Designing a minibinder for a Corynebacterium methyltransferase

The binder covers a surface near the start of the target chain, made up of a short strand, nearby loops and one face of a helix. Hydrophobic side chains, charged groups and exposed backbone lie close together there. The target is methylated-DNA--protein-cysteine methyltransferase from Corynebacterium, possibly just one domain of it, and the binder is a helical protein of 77 residues.

Target sequence: MLIDSPIGPLSLSASGTGLTGISFGGPDGPPTPLLLDAARQLADYFAGTRRLFDVPLDLPAAGFRAAAQARLAEIPYGRTVTYAELAAMSGNPRAVRAAGSACATNPLPIIRPCHRVLRSDGSLGGYRGGLDAKRWLLDHEKRMSGTGGAPAQSNRS

Starting binder sequence: MSEEERIVKEVAREVVEELKRLGLEKDFENLKKYGPEDLNAYQIAKMWALYFLYVHGLSSSEARRLKERVVEEAAKL

In silico complex, binder last:
């Protein structure tokens, strides 16, 4: 199912049990109740009124890559970590290159927020949707964190 | 009026209600005044237009064809 967004078209895919992918561009297809729920939550995220997603996911669970991709959701909205910090969060602090690969192959960008992972010098590194999209998402979350009222404490792990 | 025209007008009202819920009504009113230069509010309106067109049972091709017309109708409200 192809949807519009402030960062360009997004193609959503799902199994019978959960979301399997978000692509930057890609094929259109028929809606399902699960895809419509995901689209609604993404609309709220882009509007700045949703920080957490609760759509069912159907993704691989085994191995370091799957562990690192799952840990992305623990990075707080409006915060960032480095690739080395993601590697440590994922159970192997020495696996920095593999944490980078996990971000590059993340099947659910935005929902699993690989845009919140930066190089140690604060530079963006890479992003499947391109660096303009990564910068947009970071700027959006920074702006909406200020709009949310009460100041958030820094929550780096 | 045609069934298509009735659906477009109904979905336009639903989009405006969502923009109000999201606190984006004023940003969307800027589209009325300045055109689509406020890309965030315009993109959010298109996301909800497509969503509601699907909820009304339209096909992917029908919903794609009508979403811009829905946003135009919403801007008149």
């Amino acid at each position: 199912m192809l949807i519009d967004s402030p960062i360009g078209p997004l193609s959503l895919s799902a199994s019978g049990t959960g979301l399997t992918g978000i692509s930057f561009g890609g094929p259109d297809g028929p809606p399902t109740p699960l895809l419509l729920d995901a689209a609604r939550q993404l609309a709220d995220y882009f509007a700045g009124t949703r920080r957490l997603f609760d759509v069912p996911l159907d993704l691989p669970a085994a191995g370091f890559r799957a562990a690192a991709q799952a840990r992305l959701a623990e990075i707080p909205y409006g915060r960032t970590v480095t690739y080395a910090e993601l590697a440590a969060m994922s159970g192997n602090p020495r696996a920095v290159r593999a944490a980078g690969s996990a971000c590059a192959t993340n099947p659910l960008p935005i929902i699993r927020p690989c845009h919140r992972v930066l190089r140690s010098d604060g530079s963006l590194g890479g992003y499947r949707g391109g660096l303009d999209a990564k910068r947009w998402l970071l700027d959006h979350e920074k702006r909406m964190s200020g709009t949310g009222g009460a100041p958030a404490q820094s929550n780096r792990s | 009026m045609s069934e298509e025209e009735r659906i477009v007008k109904e979905v336009a009202r639903e989009v405006v209600e969502e923009l109000k819920r999201l606190g984006l009504e004023k940003d969307f009113e800027n589209l009325k005044k300045y055109g689509p230069e406020d890309l965030n509010a315009y993109q959010i309106a298109k996301m909800w237009a497509l969503y509601f067109l699907y909820v009304h049972g339209l096909s992917s091709s029908e919903a794609r064809r009508l979403k811009e017309r829905v946003v135009e109708e919403a801007a008149k409200l």

The structures and binding effects described here come from computation, not measurement. Each candidate makes swaps in the binder and is compared with the template, the best design so far.

What happens with Y54A and K67D? The binder's Tyr54, in helix 3, rests on the target's Met1, Pro31 and Leu36, while its Lys67, in helix 4, forms a salt bridge with the target's Asp4. Predicted binding is far weaker, and no reliable pose emerges. Alanine probably leaves the hydrophobic patch uncovered, and aspartate would face a like charge. Either could be responsible, and the starting design remains the template.

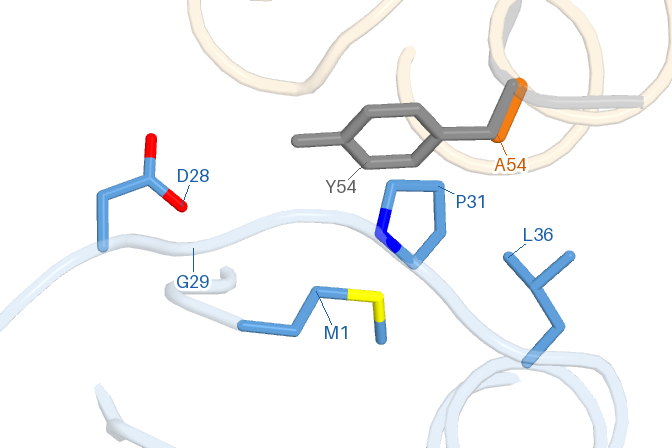
Y54A laid onto the template's pose near target Met1, Pro31 and Leu36, with the old side chain gray, the new one orange and target residues blue. Here and below, any dashes link polar atoms that lie close in one sampled model; the description keeps to bonds found in a majority of the models.

How do L39K and Q43Y fare? Both lie in helix 3, where Leu39 has no lasting contact with the target and Gln43 lies against the target's Ser5 and Pro6. The pair is predicted to be tolerated, with essentially no change, so the template stays. Lys39 also makes no steady contact, and Tyr43 meets the same loop residues as glutamine, suggesting room for a ring that brings no evident benefit.

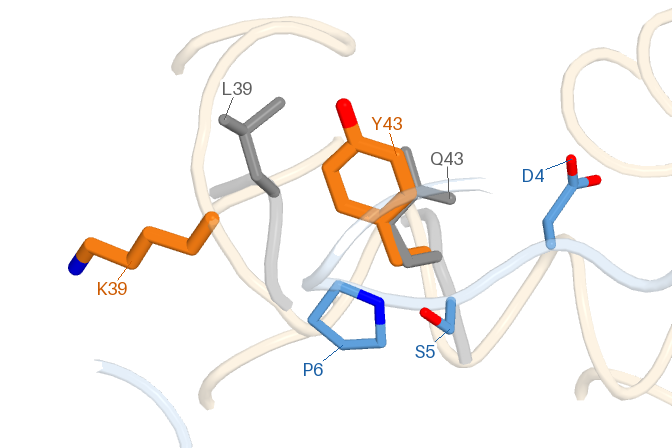
Q43Y and L39K, shown with target Asp4, Ser5 and Pro6.

What about W48R with Y54A? Trp48, in helix 3, leans on the target's Arg40 and Ala43, and Tyr54 covers the patch around the target's Pro31. These swaps are expected to hurt badly, leaving the binder without a dependable placement. Two large aromatic surfaces disappear together, and the new arginine may be repelled by the target's Arg40.

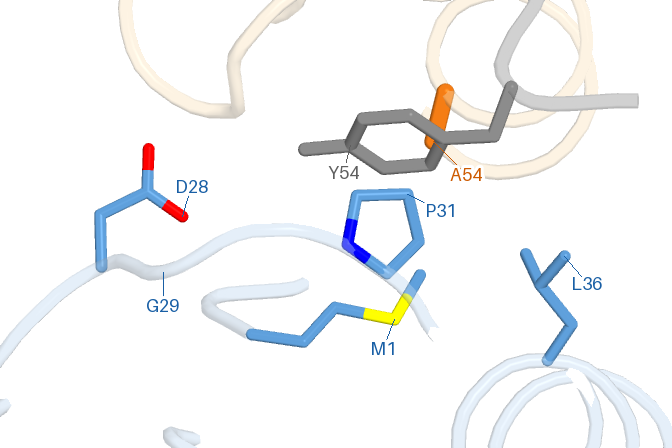
Y54A near target Met1, Pro31 and Leu36.

What follows from K46H and Y54I? Lys46, in helix 3, lies against the target's Asp4, and Tyr54 touches its Met1, Pro31 and Leu36. By the model, this candidate is much less likely to bind, and its position is uncertain. Isoleucine is hydrophobic but may fit poorly where a flat ring sat, while histidine gives up most of lysine's positive charge beside an acid.

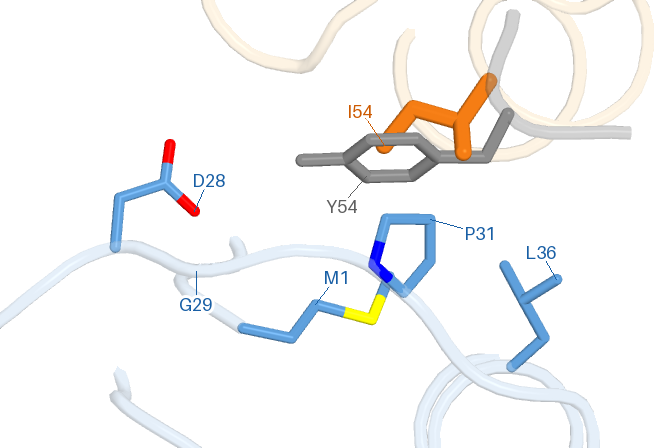
Y54I beside target Met1, Pro31 and Leu36.

How does the binder respond to Y54E and S60T? Tyr54 sits on the hydrophobic patch, and Ser60, in helix 4, hydrogen-bonds to the backbone of the target's Gly29. The combination is predicted to be severely damaging, with no convincing complex. Threonine keeps a hydroxyl, so glutamate is the likelier cause, placing a charge against nonpolar side chains, though the swaps are not tested separately.

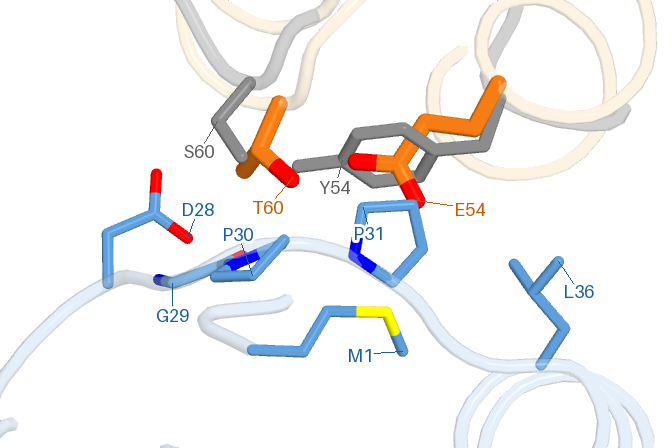
Y54E and S60T laid onto the template's pose, near target Gly29, Pro31 and Leu36.

What do L22M and Y51N do? Leu22, in helix 1, contacts the target's Ala47 and Thr49, and Tyr51, in helix 3, lies across its Leu36 and Arg40. Predicted binding is weaker, so the template stands. Met22 keeps leucine's partners, whereas Asn51 trades the ring's packing for a hydrogen bond to the backbone of the target's Leu36. That suggests broad coverage is worth more here than the new bond.

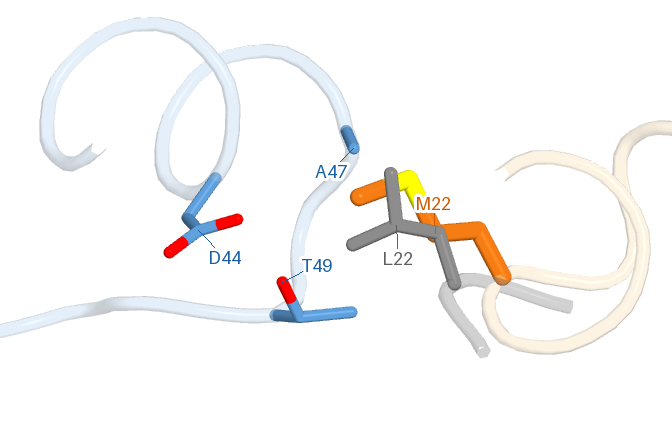
L22M near target Asp44, Ala47 and Thr49.

Where do L50Y and Y54F lead? Leu50, in helix 3, touches the target's Ile3, one turn from where Tyr54 meets its Met1, Pro31 and Leu36. They are expected to hurt greatly, and the model cannot place the binder with confidence. Phenylalanine removes only a hydroxyl, so either that polar group matters or the bulky Tyr50 crowds the target's strand. The original contacts do not settle which.

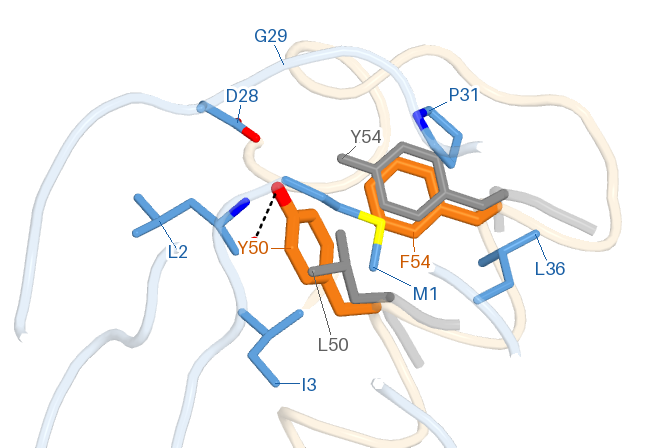
Y54F and L50Y near target Met1, Ile3, Pro31 and Leu36.

What is the effect of L22A and M47K? Leu22 meets the target's Ala47 and Thr49, while Met47, in helix 3, nestles among its Asp4, Leu42, Ala43 and Phe46. Predicted binding drops sharply, with no trustworthy pose. Lysine would bring a charge into a largely hydrophobic hollow, a cost the nearby acid may not repay. Alanine probably loses some packing as well.

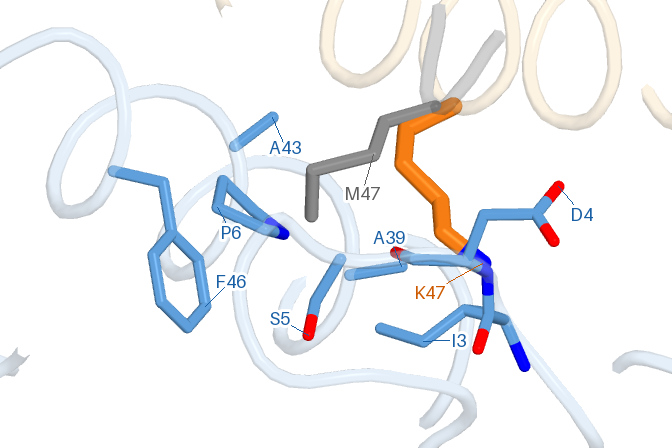
M47K laid onto the template's pose, among target Asp4, Ala43 and Phe46.

What comes of L24Y and L50Q? Leu24, in a binder loop, only grazes the target's Ala47, and Leu50 rests on its Ile3. The candidate is less likely to bind, by the model, and is set aside. Tyr24 lies against the target's Ala47 and hydrogen-bonds to its backbone, while Gln50 keeps the Ile3 contact and bonds to the backbone of the target's Leu2 and Asp4. The binder's Tyr54 and Ser60 gain hydrogen bonds too, but its Gln43 loses the target's Ser5 and its Lys46 loses Asp4. The added bonds may not make up for that lost packing.

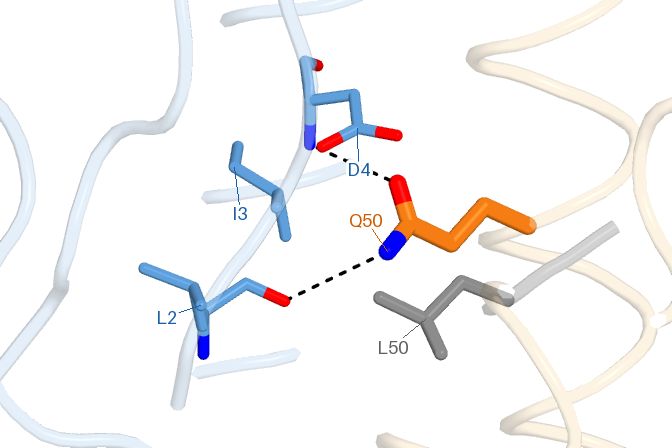
L50Q beside target Leu2, Ile3 and Asp4.

How do Y54M and S60V compare with the template? Tyr54 covers the target's Met1, Pro31 and Leu36, and Ser60 bonds to its Gly29 backbone. The pair is predicted to be very damaging, and no clear binding arrangement appears. Valine cannot make serine's side-chain hydrogen bond, and flexible methionine may be a poor substitute for a rigid ring.

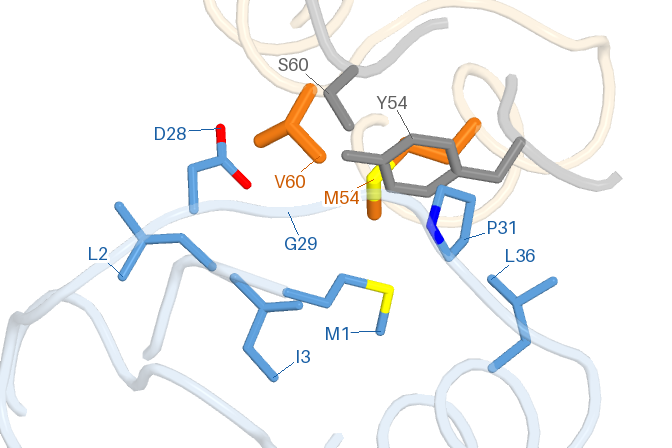
Y54M and S60V near target Met1, Gly29, Pro31 and Leu36.

What if the swaps are Y54K and R64E? Tyr54 occupies the hydrophobic patch, while Arg64, in helix 4, touches the target's Leu2, bonds to its backbone, and forms salt bridges with the target's Asp4 and Asp28. Predicted binding is much weaker, without a credible pose. Glutamate likely turns attraction to those acids into repulsion, and lysine may suit the nonpolar patch poorly.

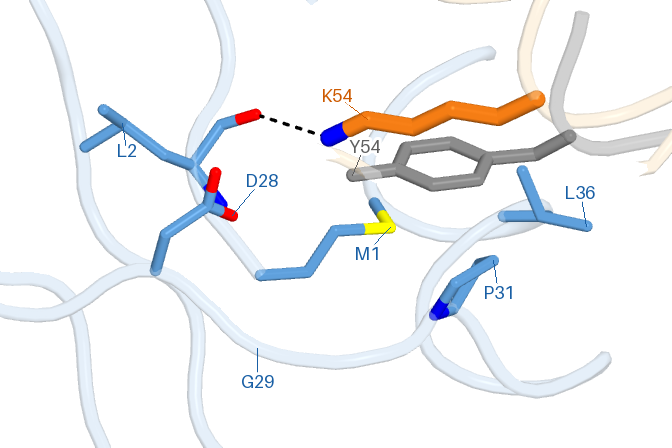
Y54K near target Met1, Pro31 and Leu36.

What results from M47T and K67R? Met47 fills the hollow by the target's Leu42, Ala43 and Phe46, and Lys67 pairs with its Asp4. The swaps are expected to hurt considerably, and the binder's placement becomes unreliable. Since arginine preserves the positive charge, suspicion falls on threonine, which is probably too short and polar to fill methionine's space.

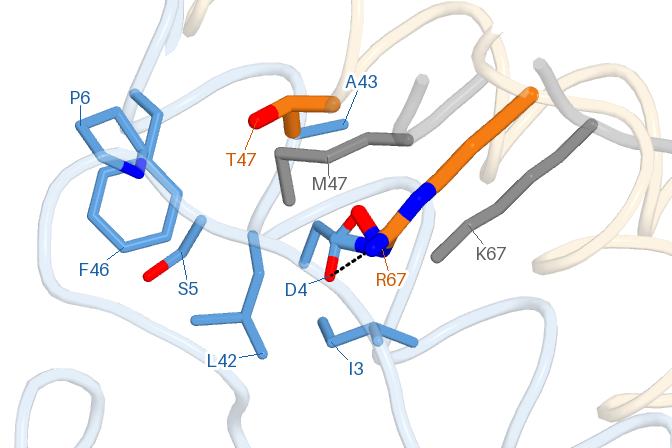
M47T and K67R with target Asp4, Leu42, Ala43 and Phe46.

What happens with W48Y and Y54H? Trp48 contacts the target's Arg40 and Ala43, and Tyr54 its Met1, Pro31 and Leu36. Predicted binding is stronger, and this candidate becomes the template. Tyr48 keeps tryptophan's partners and adds a hydrogen bond to the target's Asp44, while His54 stays on Pro31 and Leu36 but lets go of Met1. Elsewhere, the binder's Asn40 bonds to the target's Trp136, and its Glu18 pairs with the target's Arg40, though close to the like-charged Asp44. Histidine, like tyrosine, is a ring with a polar group, which may explain why it is accommodated. Neither swap can claim the gain alone.

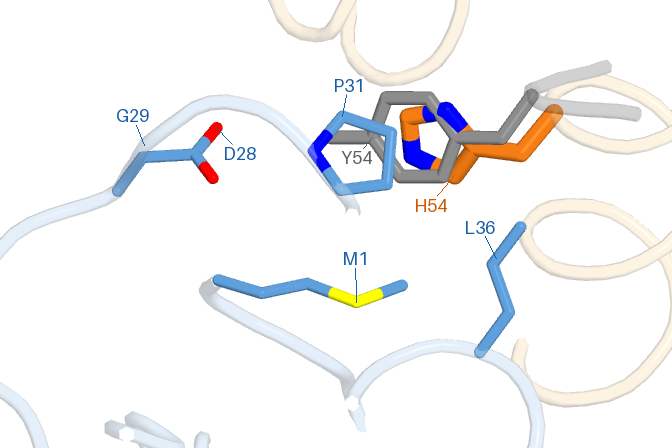
Y54H beside target Met1, Pro31 and Leu36.

On this template, what do L22K and L50R bring? Leu22 touches the target's Ala47 and Thr49, and Leu50 its Ile3. The pair is predicted to be advantageous, and both swaps are carried forward. Lys22 retains leucine's contacts and adds packing and a salt bridge with the target's Asp44, despite approaching the positive Arg40. Arg50 leaves Ile3, bonding instead to the target's Leu2 backbone and pairing with its Asp28. Long basic side chains seem to reach acids that leucine cannot use. Glutamine at 50 also bonded to the backbone, but lacked this charge.

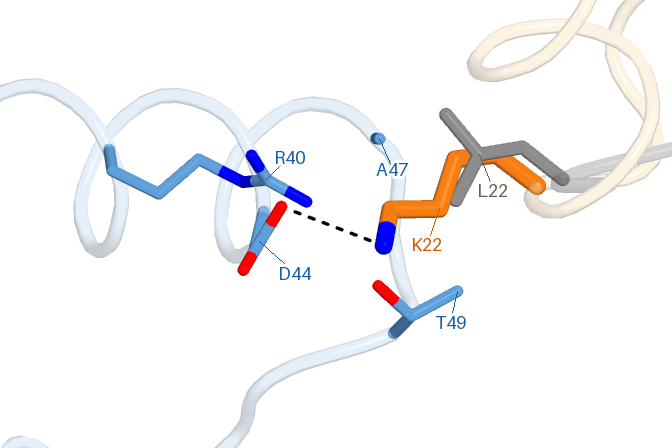
L22K near target Arg40, Asp44, Ala47 and Thr49.

How do D27T and K67Q turn out? Asp27, in helix 2, has no persistent target contact, while Lys67 lies against the target's Asp4 and forms a salt bridge with it. They are expected to help, and both enter the template. Thr27 makes no steady contact either, and Gln67 hydrogen-bonds to Asp4. The binder's Leu24 gains the target's Thr49, its Lys22 loses Ala47, and its Glu18 and Tyr48 both lose Arg40. These contacts do not readily explain the gain, although a neutral partner may suffice for an acid with other basic binder residues nearby.

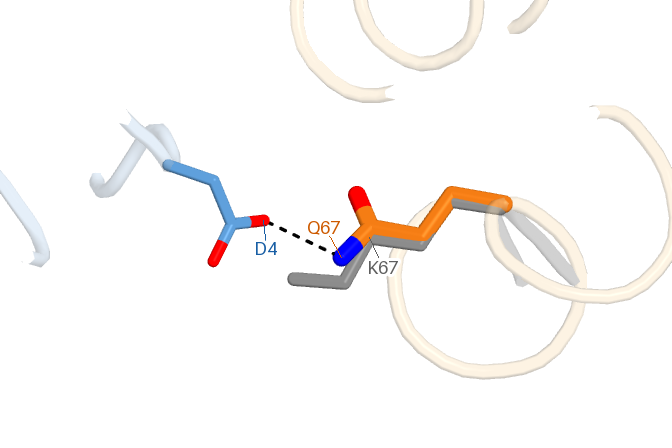
K67Q beside target Asp4.

What is the effect of Q43H and Y48F? Gln43 rests on the target's Ser5 and Pro6, while Tyr48 now contacts its Ala43 and Ala47 and hydrogen-bonds to its Asp44. By the model, binding becomes less likely, so neither swap is kept. His43 and Phe48 preserve the packing, but the bond to Asp44 vanishes. The missing hydroxyl is the most plausible cause, even though the binder's Glu18 regains its salt bridge with the target's Arg40.

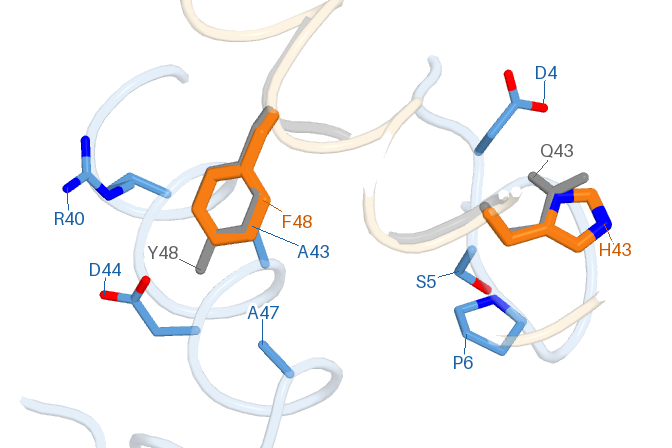
Y48F and Q43H with target Ser5, Pro6, Ala43, Asp44 and Ala47.

What about Q43Y with M47H? Gln43 touches the target's Ser5 and Pro6, and Met47 sits among its Asp4, Ser5, Leu42, Ala43 and Phe46. Predicted binding is far weaker, with no well-defined pose, and the template is unchanged. Because Q43Y was tolerated in an earlier background, M47H is the likelier cause. A rigid, polar ring probably cannot adapt to the hollow as methionine does.

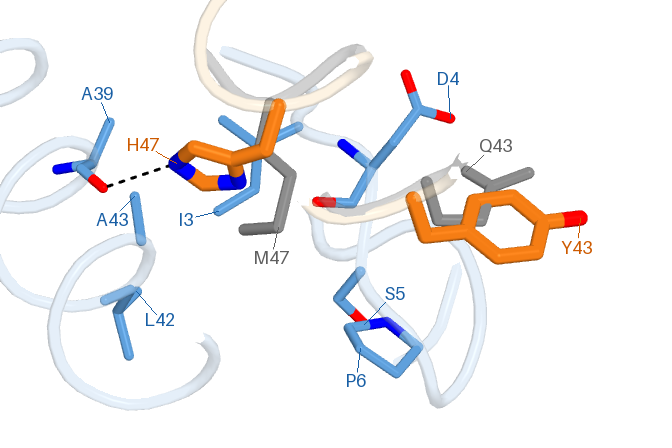
M47H and Q43Y near target Asp4, Ser5, Pro6, Leu42 and Ala43.

The best design overall carries L22K, D27T, W48Y, L50R, Y54H and K67Q. Its predicted binding is far stronger than that of the starting design, and its interface is modelled with confidence.

Final binder sequence: MSEEERIVKEVAREVVEELKRKGLEKTFENLKKYGPEDLNAYQIAKMYARYFLHVHGLSSSEARRLQERVVEEAAKL

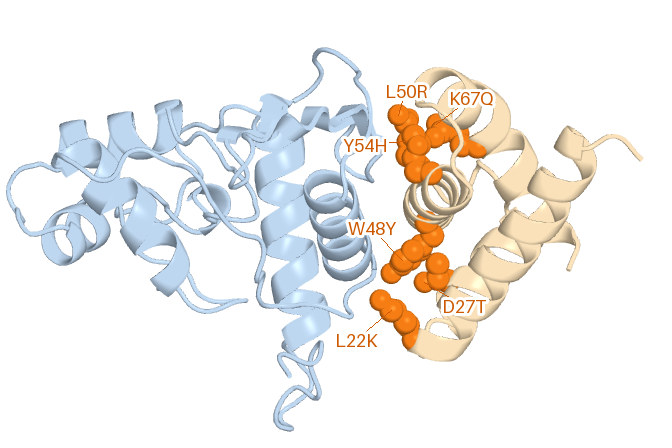
The whole final complex, with the target pale blue, the binder pale orange and side chains that differ from the start as orange spheres.

Against this target, the predictions favor a packed center supplied by the binder's helix 3. Position 47 suits flexible, hydrophobic methionine against the target's Leu42, Ala43 and Phe46, with Ile44 alongside. Tyrosine at 48 combines packing with a hydrogen bond to the target's Asp44, and tyrosine at 51 covers its Leu36 and Arg40. Position 54 appears to prefer a ring with a polar group, histidine or tyrosine, over the target's Pro31 and Leu36.

Around that center, the predictions favor basic or hydrogen-bonding partners for the target's acids: Lys22 for Asp44, Arg50 and Arg64 for Asp28, and Lys46 and Gln67 for Asp4. They also favor keeping Ser60 against the target's Gly29 backbone. They argue against charged or polar side chains at 47, small, aliphatic or charged ones at 54, acids at 64 or 67, and giving up packing merely to add hydrogen bonds. Because every swap came with a partner, these preferences remain inferences from pairs.